# Varying a nanobody against a bacterial thioredoxin/glutaredoxin

Our target was a thioredoxin/glutaredoxin from Pseudomonadota: MAINVEVFSSPGCGKCAQAVQVLRAVAEEFGPDKVQWRQVNILEELNHAVEVGVLTSPAIAVEGKLVFAGLPSVRDLRNYLNSILSGGESHDRIASAD

Our starting nanobody, numbered sequentially like the target, was: DVQLVESGGGLVQPGGSLRLSCAASGFTISSYLMSWFRQAPGKEREFIGAIIPGSGEPYYADSEKGRFTISRDNSKNTLYLQMNSLRPEDTAVYYCAAAHVKGGEFDLPFAYWGQGTLVTVSS

Folding the sequences together gives this model.
């Protein structure tokens, strides 16, 4: 029943390493039974990135839907994942970074 | 006006070599993420490799190691793909592509694509 989270990155992207670190840290707070995650290299999986709607790197998708376009804060990512896991209100649109 | 023109494709026997060129006009390639892609018949477009903007360091797809070399010549505004030890599976249309780079982010889809150059590897 784990939710699947993907962080999209590209070579030479200045903020992508930080986005991966943010996702790793937040996913560890929830544990692997609740959150599974992976890093996606946009250039290696270009069709997948386009299908998800990724326009820039970094970006984060949850369950195949683009949620963050850009680097999210730890707080914003944690809050979003909490809302999904606790059954709170659905968030159907992309949340901006602070 | 912006243009990417690939050249150097053709028919080659297995084990042979080809060097592809991608001549750019209307922009300076050192400021862009310059990439090579290919598309074999009946398959999705596949990433081969790129030159990282600024640094000029090559980056290759995990599946493509040791046979292909990407380079550029900034004085000629041209990107190159050296292909060695060619196999029939390398038969594809090869595309040069460029992506804008802004603040460490890349625009998708790629802003510019060439029309492609056909490489056929056949005995």
């Amino acid at each position: 029943m784990a939710i699947n989270v993907e962080v999209f990155s590209s070579p030479g992207c200045g903020k992508c390493a930080q986005a991966v670190q943010v996702l790793r840290a937040v996913a560890e707070e929830f544990g692997p039974d609740k959150v599974q995650w992976r890093q996606v290299n946009i250039l290696e999986e270009l069709n997948h990135a386009v299908e998800v709607g990724v326009l820039t790197s970094p970006a984060i998708a949850v369950e195949g839907k683009l949620v963050f376009a850009g680097l999210p804060s730890v707080r914003d990512l944690r809050n979003y994942l909490n809302s999904i896991l606790s059954g709170g209100e659905s968030h159907d649109r992309i949340a901006s970074a602070d | 006006d912006v243009q990417l023109v690939e050249s150097g494709g053709g028919l080659v026997q297995p084990g042979g070599s080809l060097r592809l060129s991608c001549a750019a006009s209307g922009f300076t390639i050192s400021s862009y993420l310059m990439s090579w892609f290919r598309q074999a018949p009946g398959k999705e477009r596949e990433f081969i490799g790129a030159i990282i903007p600024g640094s000029g360091e090559p980056y290759y797809a995990d599946s493509e190691k040791g046979r292909f070399t990407i380079s550029r010549d900034n004085s000629k505004n041209t990107l190159y793909l050296q292909m060695n030890s060619l196999r029939p599976e390398d038969t594809a249309v090869y595309y040069c592509a460029a992506a804008h780079v802004k603040g460490g982010e890349f625009d998708l889809p790629f802003a510019y694509w060439g029309q492609g150059t056909l490489v056929t590897v056949s005995s």

Every structure and binding outcome here was predicted by computation, and none was measured.

## Trial 1: G104N + F106L

We began in the binder's CDR3, where G104 made a backbone hydrogen bond with target G14 and F106 rested on target S10. Predicted binding was examined for G104N + F106L, and the result was parity with the starting design, our template.

N104 kept the bond, which needed no side chain. L106 still reached target S10 and added backbone hydrogen bonding to target S57, while binder E44 lost its bond to target N47. Those changes may have cancelled out, and the template stayed.

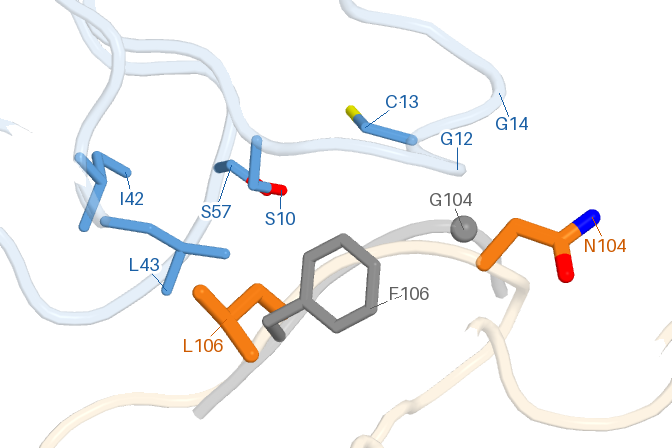
G104N + F106L near target S10, G14 and S57, with old side chains gray, new ones orange and target residues blue. In every panel, a dashed line is a polar contact in that particular model; some don't hold up in repeat predictions, and the text doesn't count them.

## Trial 2: G104S + F106P

The same two positions, facing target G14 and S10, next received serine and proline. Engineered into the template, these mutations preserved predicted binding and were not adopted.

S104 bonded to the backbone of target G12 instead of G14, and P106 stayed against target S10. Neighbouring contacts rearranged, with binder E105 moving from target S57 to C13. Apparently position 106 could do without an aromatic ring.

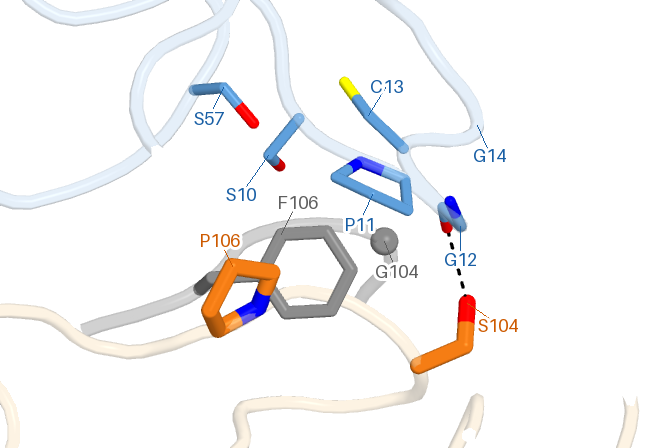
G104S + F106P beside target S10, G12 and G14.

## Trial 3: Y59L + F106G

In CDR2, Y59 lay against target P11 and hydrogen-bonded to target N41, while F106 met target S10. For Y59L + F106G, the computed call was worse.

The variant could not be placed reliably on the target, so we had no new contacts to inspect. Leucine lacks tyrosine's hydroxyl and glycine has no side chain to pack, so either mutation could have hurt.

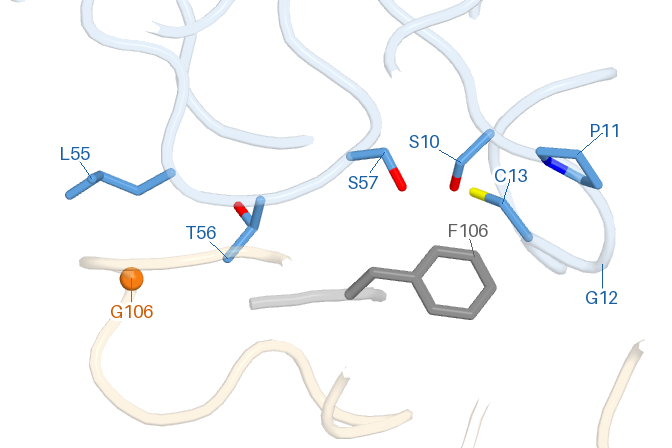
F106G, with the variant laid onto the template's pose, near target S10, C13 and S57.

## Trial 4: E105D

This mutation shortened an acidic CDR3 side chain that leaned on target S57. When predicted binding was examined, E105D came out level with the template.

D105 hydrogen-bonded to target S10 and S57, and binder F106 gained contact with target I42. Serine hydroxyls are natural partners for aspartate, but such bonds may only have repaid the cost of shedding water. The template kept E105.

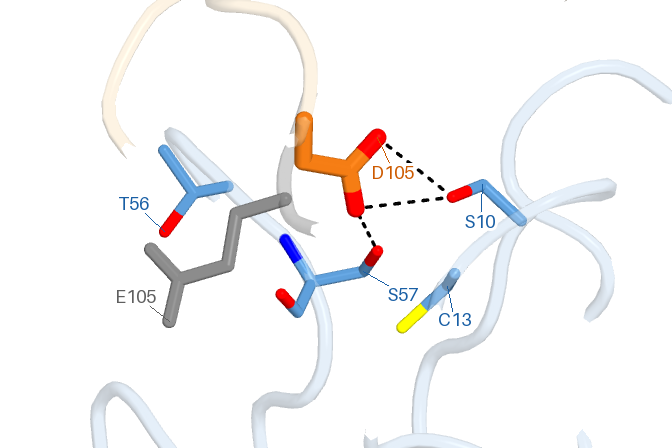
E105D with target S10, C13, T56 and S57.

## Trial 5: L33D

Over in CDR1, L33 sat against target L43. Introduced into the template, L33D loosened predicted binding.

No dependable pose emerged. A reasonable inference was that a charged carboxylate made a poor neighbour for the target's leucine, which offered nothing to replace the water around it.

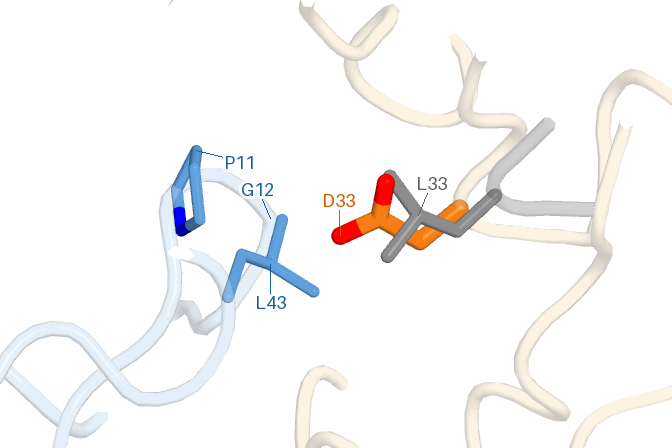
L33D near target P11, G12 and L43.

## Trial 6: Y59T

Here Y59, the partner of target P11 and N41, changed on its own. The prediction for Y59T was worse than for the template.

The binding arrangement was left uncertain. Threonine retains a hydroxyl, but probably held it too far from target N41, and it had no ring to lay against the proline. That reading also fitted the earlier variant carrying Y59L.

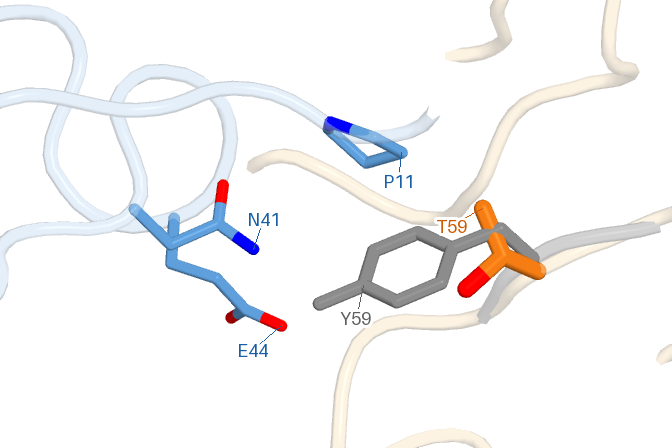
Y59T, superposed on the template's pose, beside target P11, N41 and E44.

## Trial 7: A50S + L108N

A50 in CDR2 only grazed target L43. L108 in CDR3 nestled among target I42, L46, V54 and L55, and shared a backbone hydrogen bond with that L55. Predicted binding was examined for A50S + L108N, and the result was a gain, so this became the template.

S50 still made only glancing contact. N108 kept the backbone bond but gave up the leucine's hydrophobic packing. Those contacts did not explain the gain, and this trial alone could not assign it to either mutation.

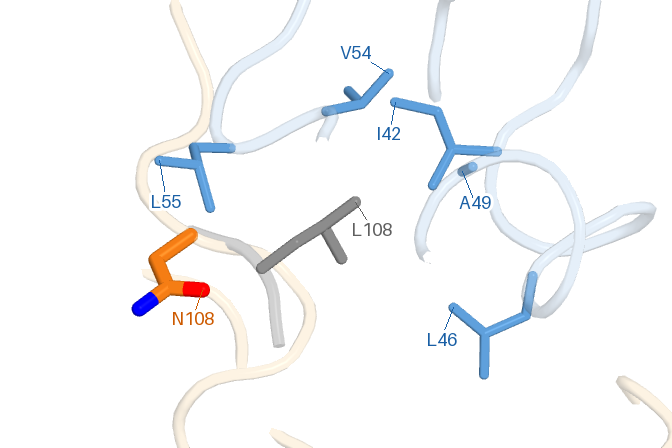
L108N among target I42, L46, V54 and L55.

## Trial 8: E105W + P109A

In the new template, E105 lay along target K15 and formed a salt bridge with it, while P109 rested on target L55. Built into that template, E105W + P109A greatly weakened predicted binding.

We had no trustworthy pose to read. Tryptophan removed the charge that paired with the lysine and added bulk, while alanine removed proline's restraint on the loop. Either or both could have unsettled CDR3.

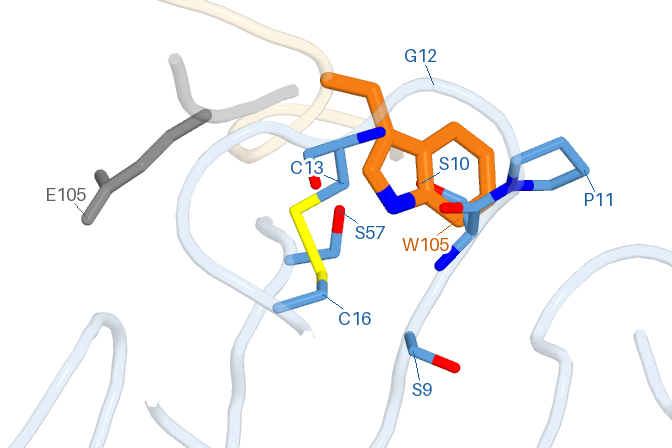
E105W, laid onto the template's pose, near target S10, C13, C16 and S57.

## Trial 9: N108D + P109L

Both binder residues met target L55, N108 through its backbone bond and P109 through packing. For N108D + P109L, the computed call was no real difference, and the template stood.

D108 hardly reached target L55, but L109 took over the backbone bond and packed against target I42, L55 and T56. One position seemed to make up for its neighbour, so the loop still held the same stretch of target.

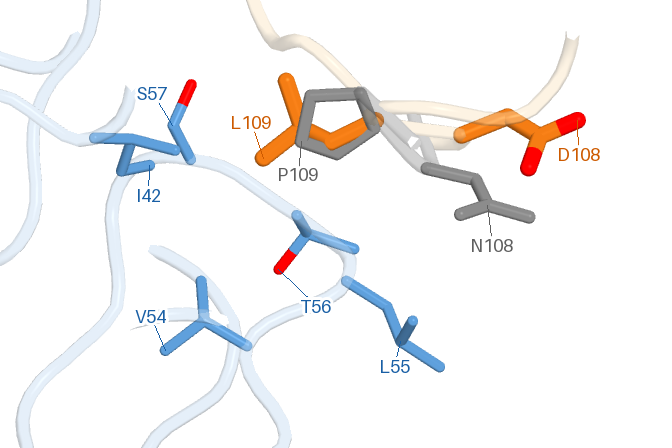
N108D + P109L beside target I42, L55 and T56.

## Trial 10: G103Y + F106Q

G103 just brushed target K15, and F106 now combined its contact on target S10 with a backbone bond to target S57. Modelled binding for G103Y + F106Q showed a loss relative to the template.

Without a reliable pose, the cause stayed open. Tyrosine may have restricted a bend that glycine allowed, or polar glutamine may have suited position 106 less well than a nonpolar side chain.

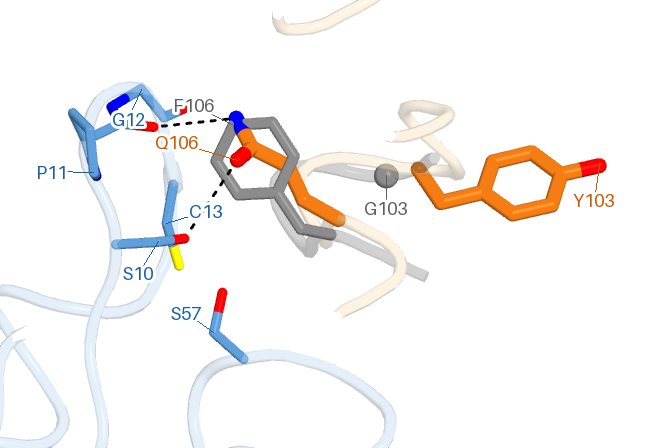
G103Y + F106Q with target S10, C13 and S57.

## Trial 11: F110M

F110, late in CDR3, packed against L46 and V50 on a target helix. Placed in the template, F110M left predicted binding about the same.

M110 held on to target L46 but not V50, and binder P109 picked up target I42. A flexible hydrophobic side chain seemed an adequate substitute on this greasy patch, though the template retained phenylalanine.

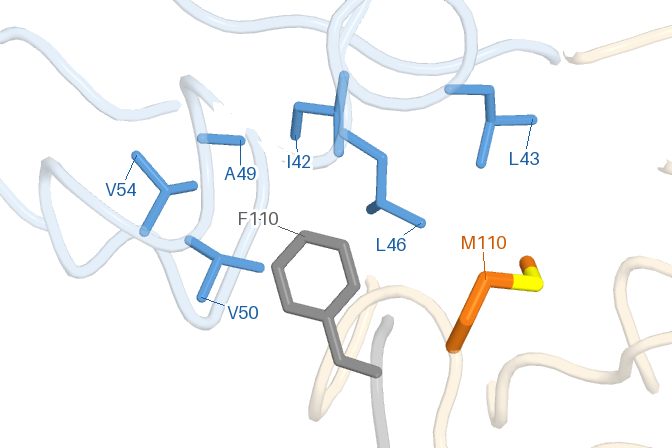
F110M facing target I42, L46, A49 and V50.

## Trial 12: F106I

Next F106 changed alone, from a ring that touched target S10 while its backbone bonded to target S57. The computed verdict on F106I was better, and it joined the template.

I106 kept the backbone bond and packed against target C13 and S57. Elsewhere, binder L33 met target P11, P109 met target I42, and the G103 backbone bonded to target K15, although binder F37 lost target L46. The compact, branched side chain plausibly let the loop settle more snugly.

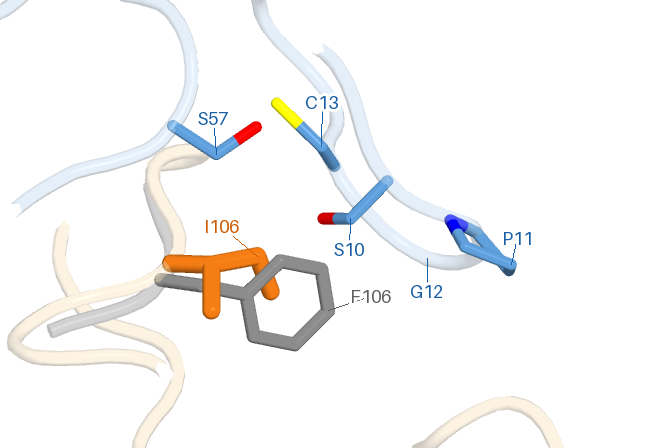
F106I among target S10, C13 and S57.

## Trial 13: D107N + P109G

D107 made only faint contact with target L55 and T56, and P109 leaned on target I42. Engineered into the template, D107N + P109G loosened predicted binding sharply.

No convincing pose was found. Both variants that put a small residue at 109 had now fared very badly, whereas the one with leucine had held level. This suggested a need for nonpolar bulk there, though each carried a second mutation.

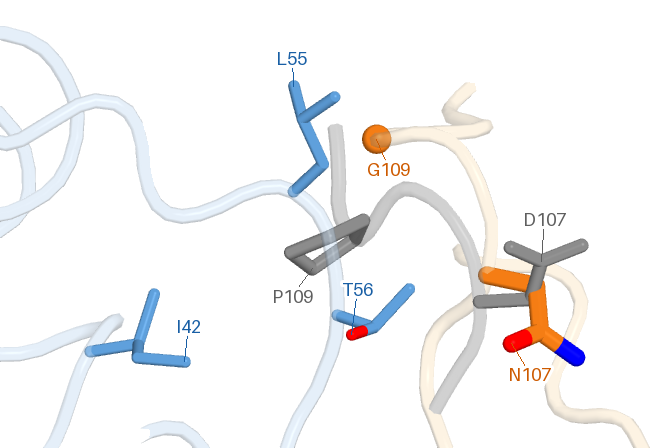
D107N + P109G near target I42, L55 and T56.

## Trial 14: N108L

This trial restored the starting leucine at 108, where asparagine had a backbone bond with target L55. Predicted binding was examined for N108L, and the result was a loss against the template.

Leucine kept the bond and again packed against target I42, L46, V54 and L55, but the pose shifted. Binder F37 traded target L43 for L46, L33 left target P11, and binder E44 lost its bond to target N47. Filling this patch perhaps cost a better fit elsewhere. Because it stood alone, this mutation supported a role for N108 in the earlier paired gain.

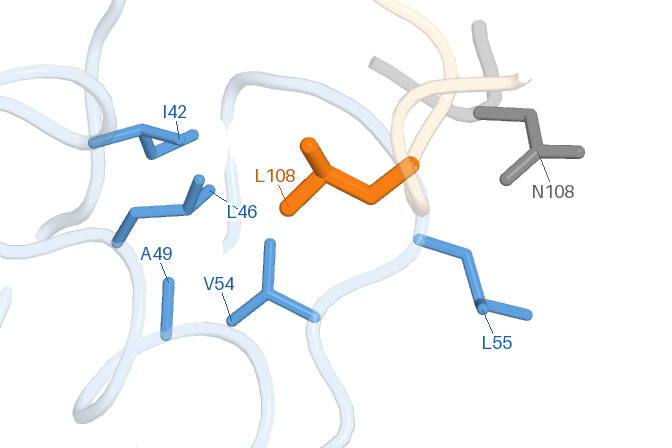
N108L against target I42, L46, V54 and L55.

## Trial 15: L33I + I106Y

L33 now touched target P11, while I106 sat against target C13 and S57 and bonded to the latter's backbone. For L33I + I106Y, the predicted call was far worse.

The complex could not be modelled with confidence. Tyrosine returned a large ring to a site where isoleucine had outperformed phenylalanine, so crowding was plausible, but the altered branching at 33 could also have contributed.

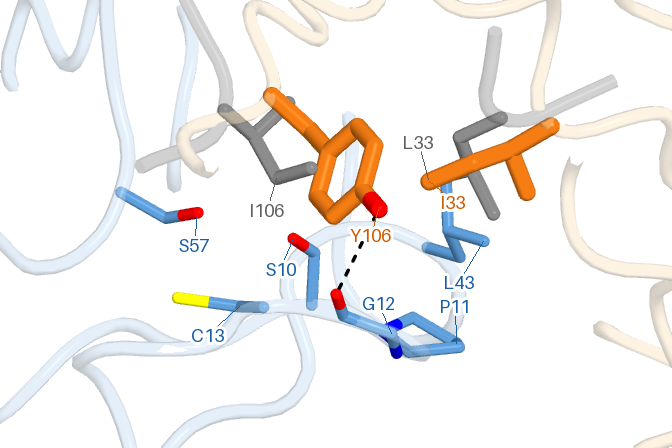
L33I + I106Y with target P11, C13, L43 and S57.

## Trial 16: I52T + D107S

I52 in CDR2 covered target P11 and G12, and D107 skimmed target L55 and T56. Put into the template, I52T + D107S weakened predicted binding.

Both new residues kept the same partners, and binder S50 even gained target P11, so the contacts offered no clear explanation. Threonine may have been a poorer nonpolar cover for the proline, or aspartate may have helped shape CDR3.

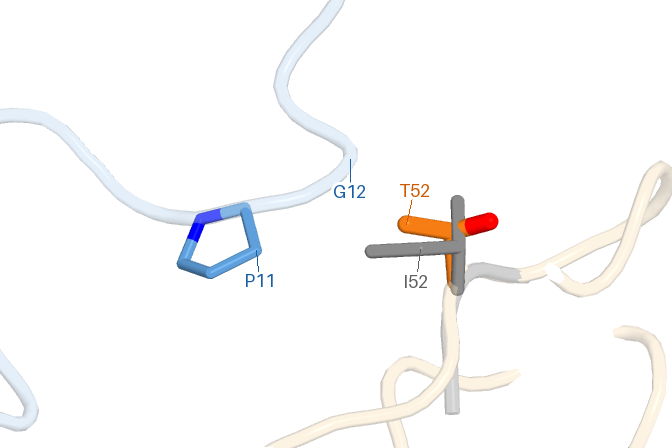
I52T beside target P11 and G12.

## Trial 17: S31T + S50A

S31 in CDR1 had no consistent target contact, and S50, here returned to alanine, scarcely reached target L43. Computed binding for S31T + S50A showed a gain over the template, and both mutations were carried forward.

Neither position changed its contacts. In the framework, however, binder F37 gained packing on target L46, and binder E44 on target N47. An indirect adjustment of the nanobody's seating seemed possible, with neither mutation singled out.

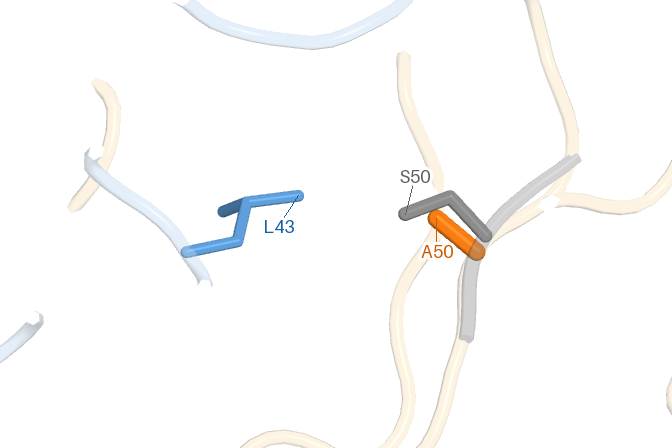
S50A next to target L43.

## Trial 18: P53W + E105M

P53 in CDR2 lightly touched target G12, and E105 held its salt bridge to target K15. On P53W + E105M, the computed call was worse.

W53 spread over target G12 and C13, and M105 packed against target K15 and P58. But the salt bridge vanished, along with the bond from binder G103 to target K15 and the contact of I106 with target C13. The added nonpolar surface apparently did not repay those losses.

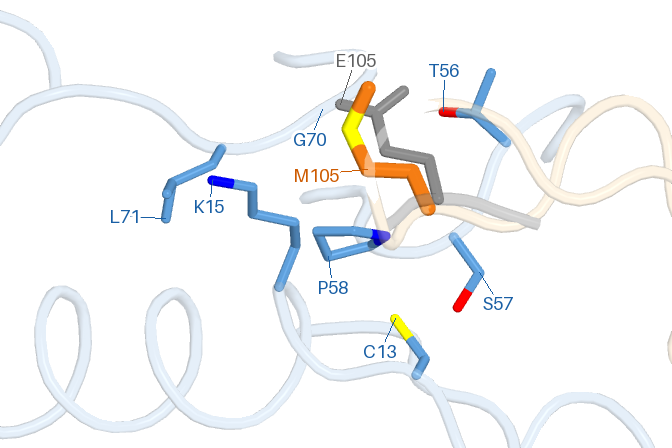
E105M near target K15, S57 and P58.

## S31T + F106I + L108N: what the predictions favored

The best design overall came from trial 17: DVQLVESGGGLVQPGGSLRLSCAASGFTISTYLMSWFRQAPGKEREFIGAIIPGSGEPYYADSEKGRFTISRDNSKNTLYLQMNSLRPEDTAVYYCAAAHVKGGEIDNPFAYWGQGTLVTVSS

It differed from the start by S31T + F106I + L108N and was predicted to bind far better, with moderate confidence in its modelled interface.

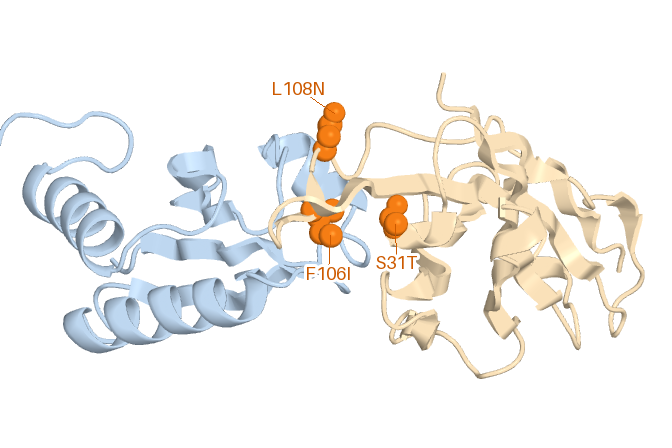
The whole final complex, with the target pale blue, the binder pale orange and the side chains of S31T + F106I + L108N as orange spheres.

So what did this target want? The predictions favored a CDR3 that engaged the target's backbone, with G104 bonding to target G14 and K15, I106 to target S57, and N108 to target L55. The cleanest comparisons preferred isoleucine to phenylalanine at 106 and asparagine to leucine at 108, even though leucine touched more. An acidic residue at 105 complemented target K15, and nonpolar bulk at 109 and 110 covered the patch around target I42, L46 and L55.

Outside CDR3, the favored design had nonpolar I52 and aromatic Y59 on target P11, with the tyrosine also bonding to target N41. Framework F37, F47, R45 and W113 lined the surface around target L43 and L46, and binder E44 bonded to target N47, although these positions were never varied.

The predictions argued against a negative charge at 33 and a short side chain at 59. More tentatively, since the mutations came in pairs, they disfavored small residues at 109, losing the acid at 105 or 107, and glycine, glutamine or tyrosine at 106. Extra contacts alone were a poor guide to better predicted binding.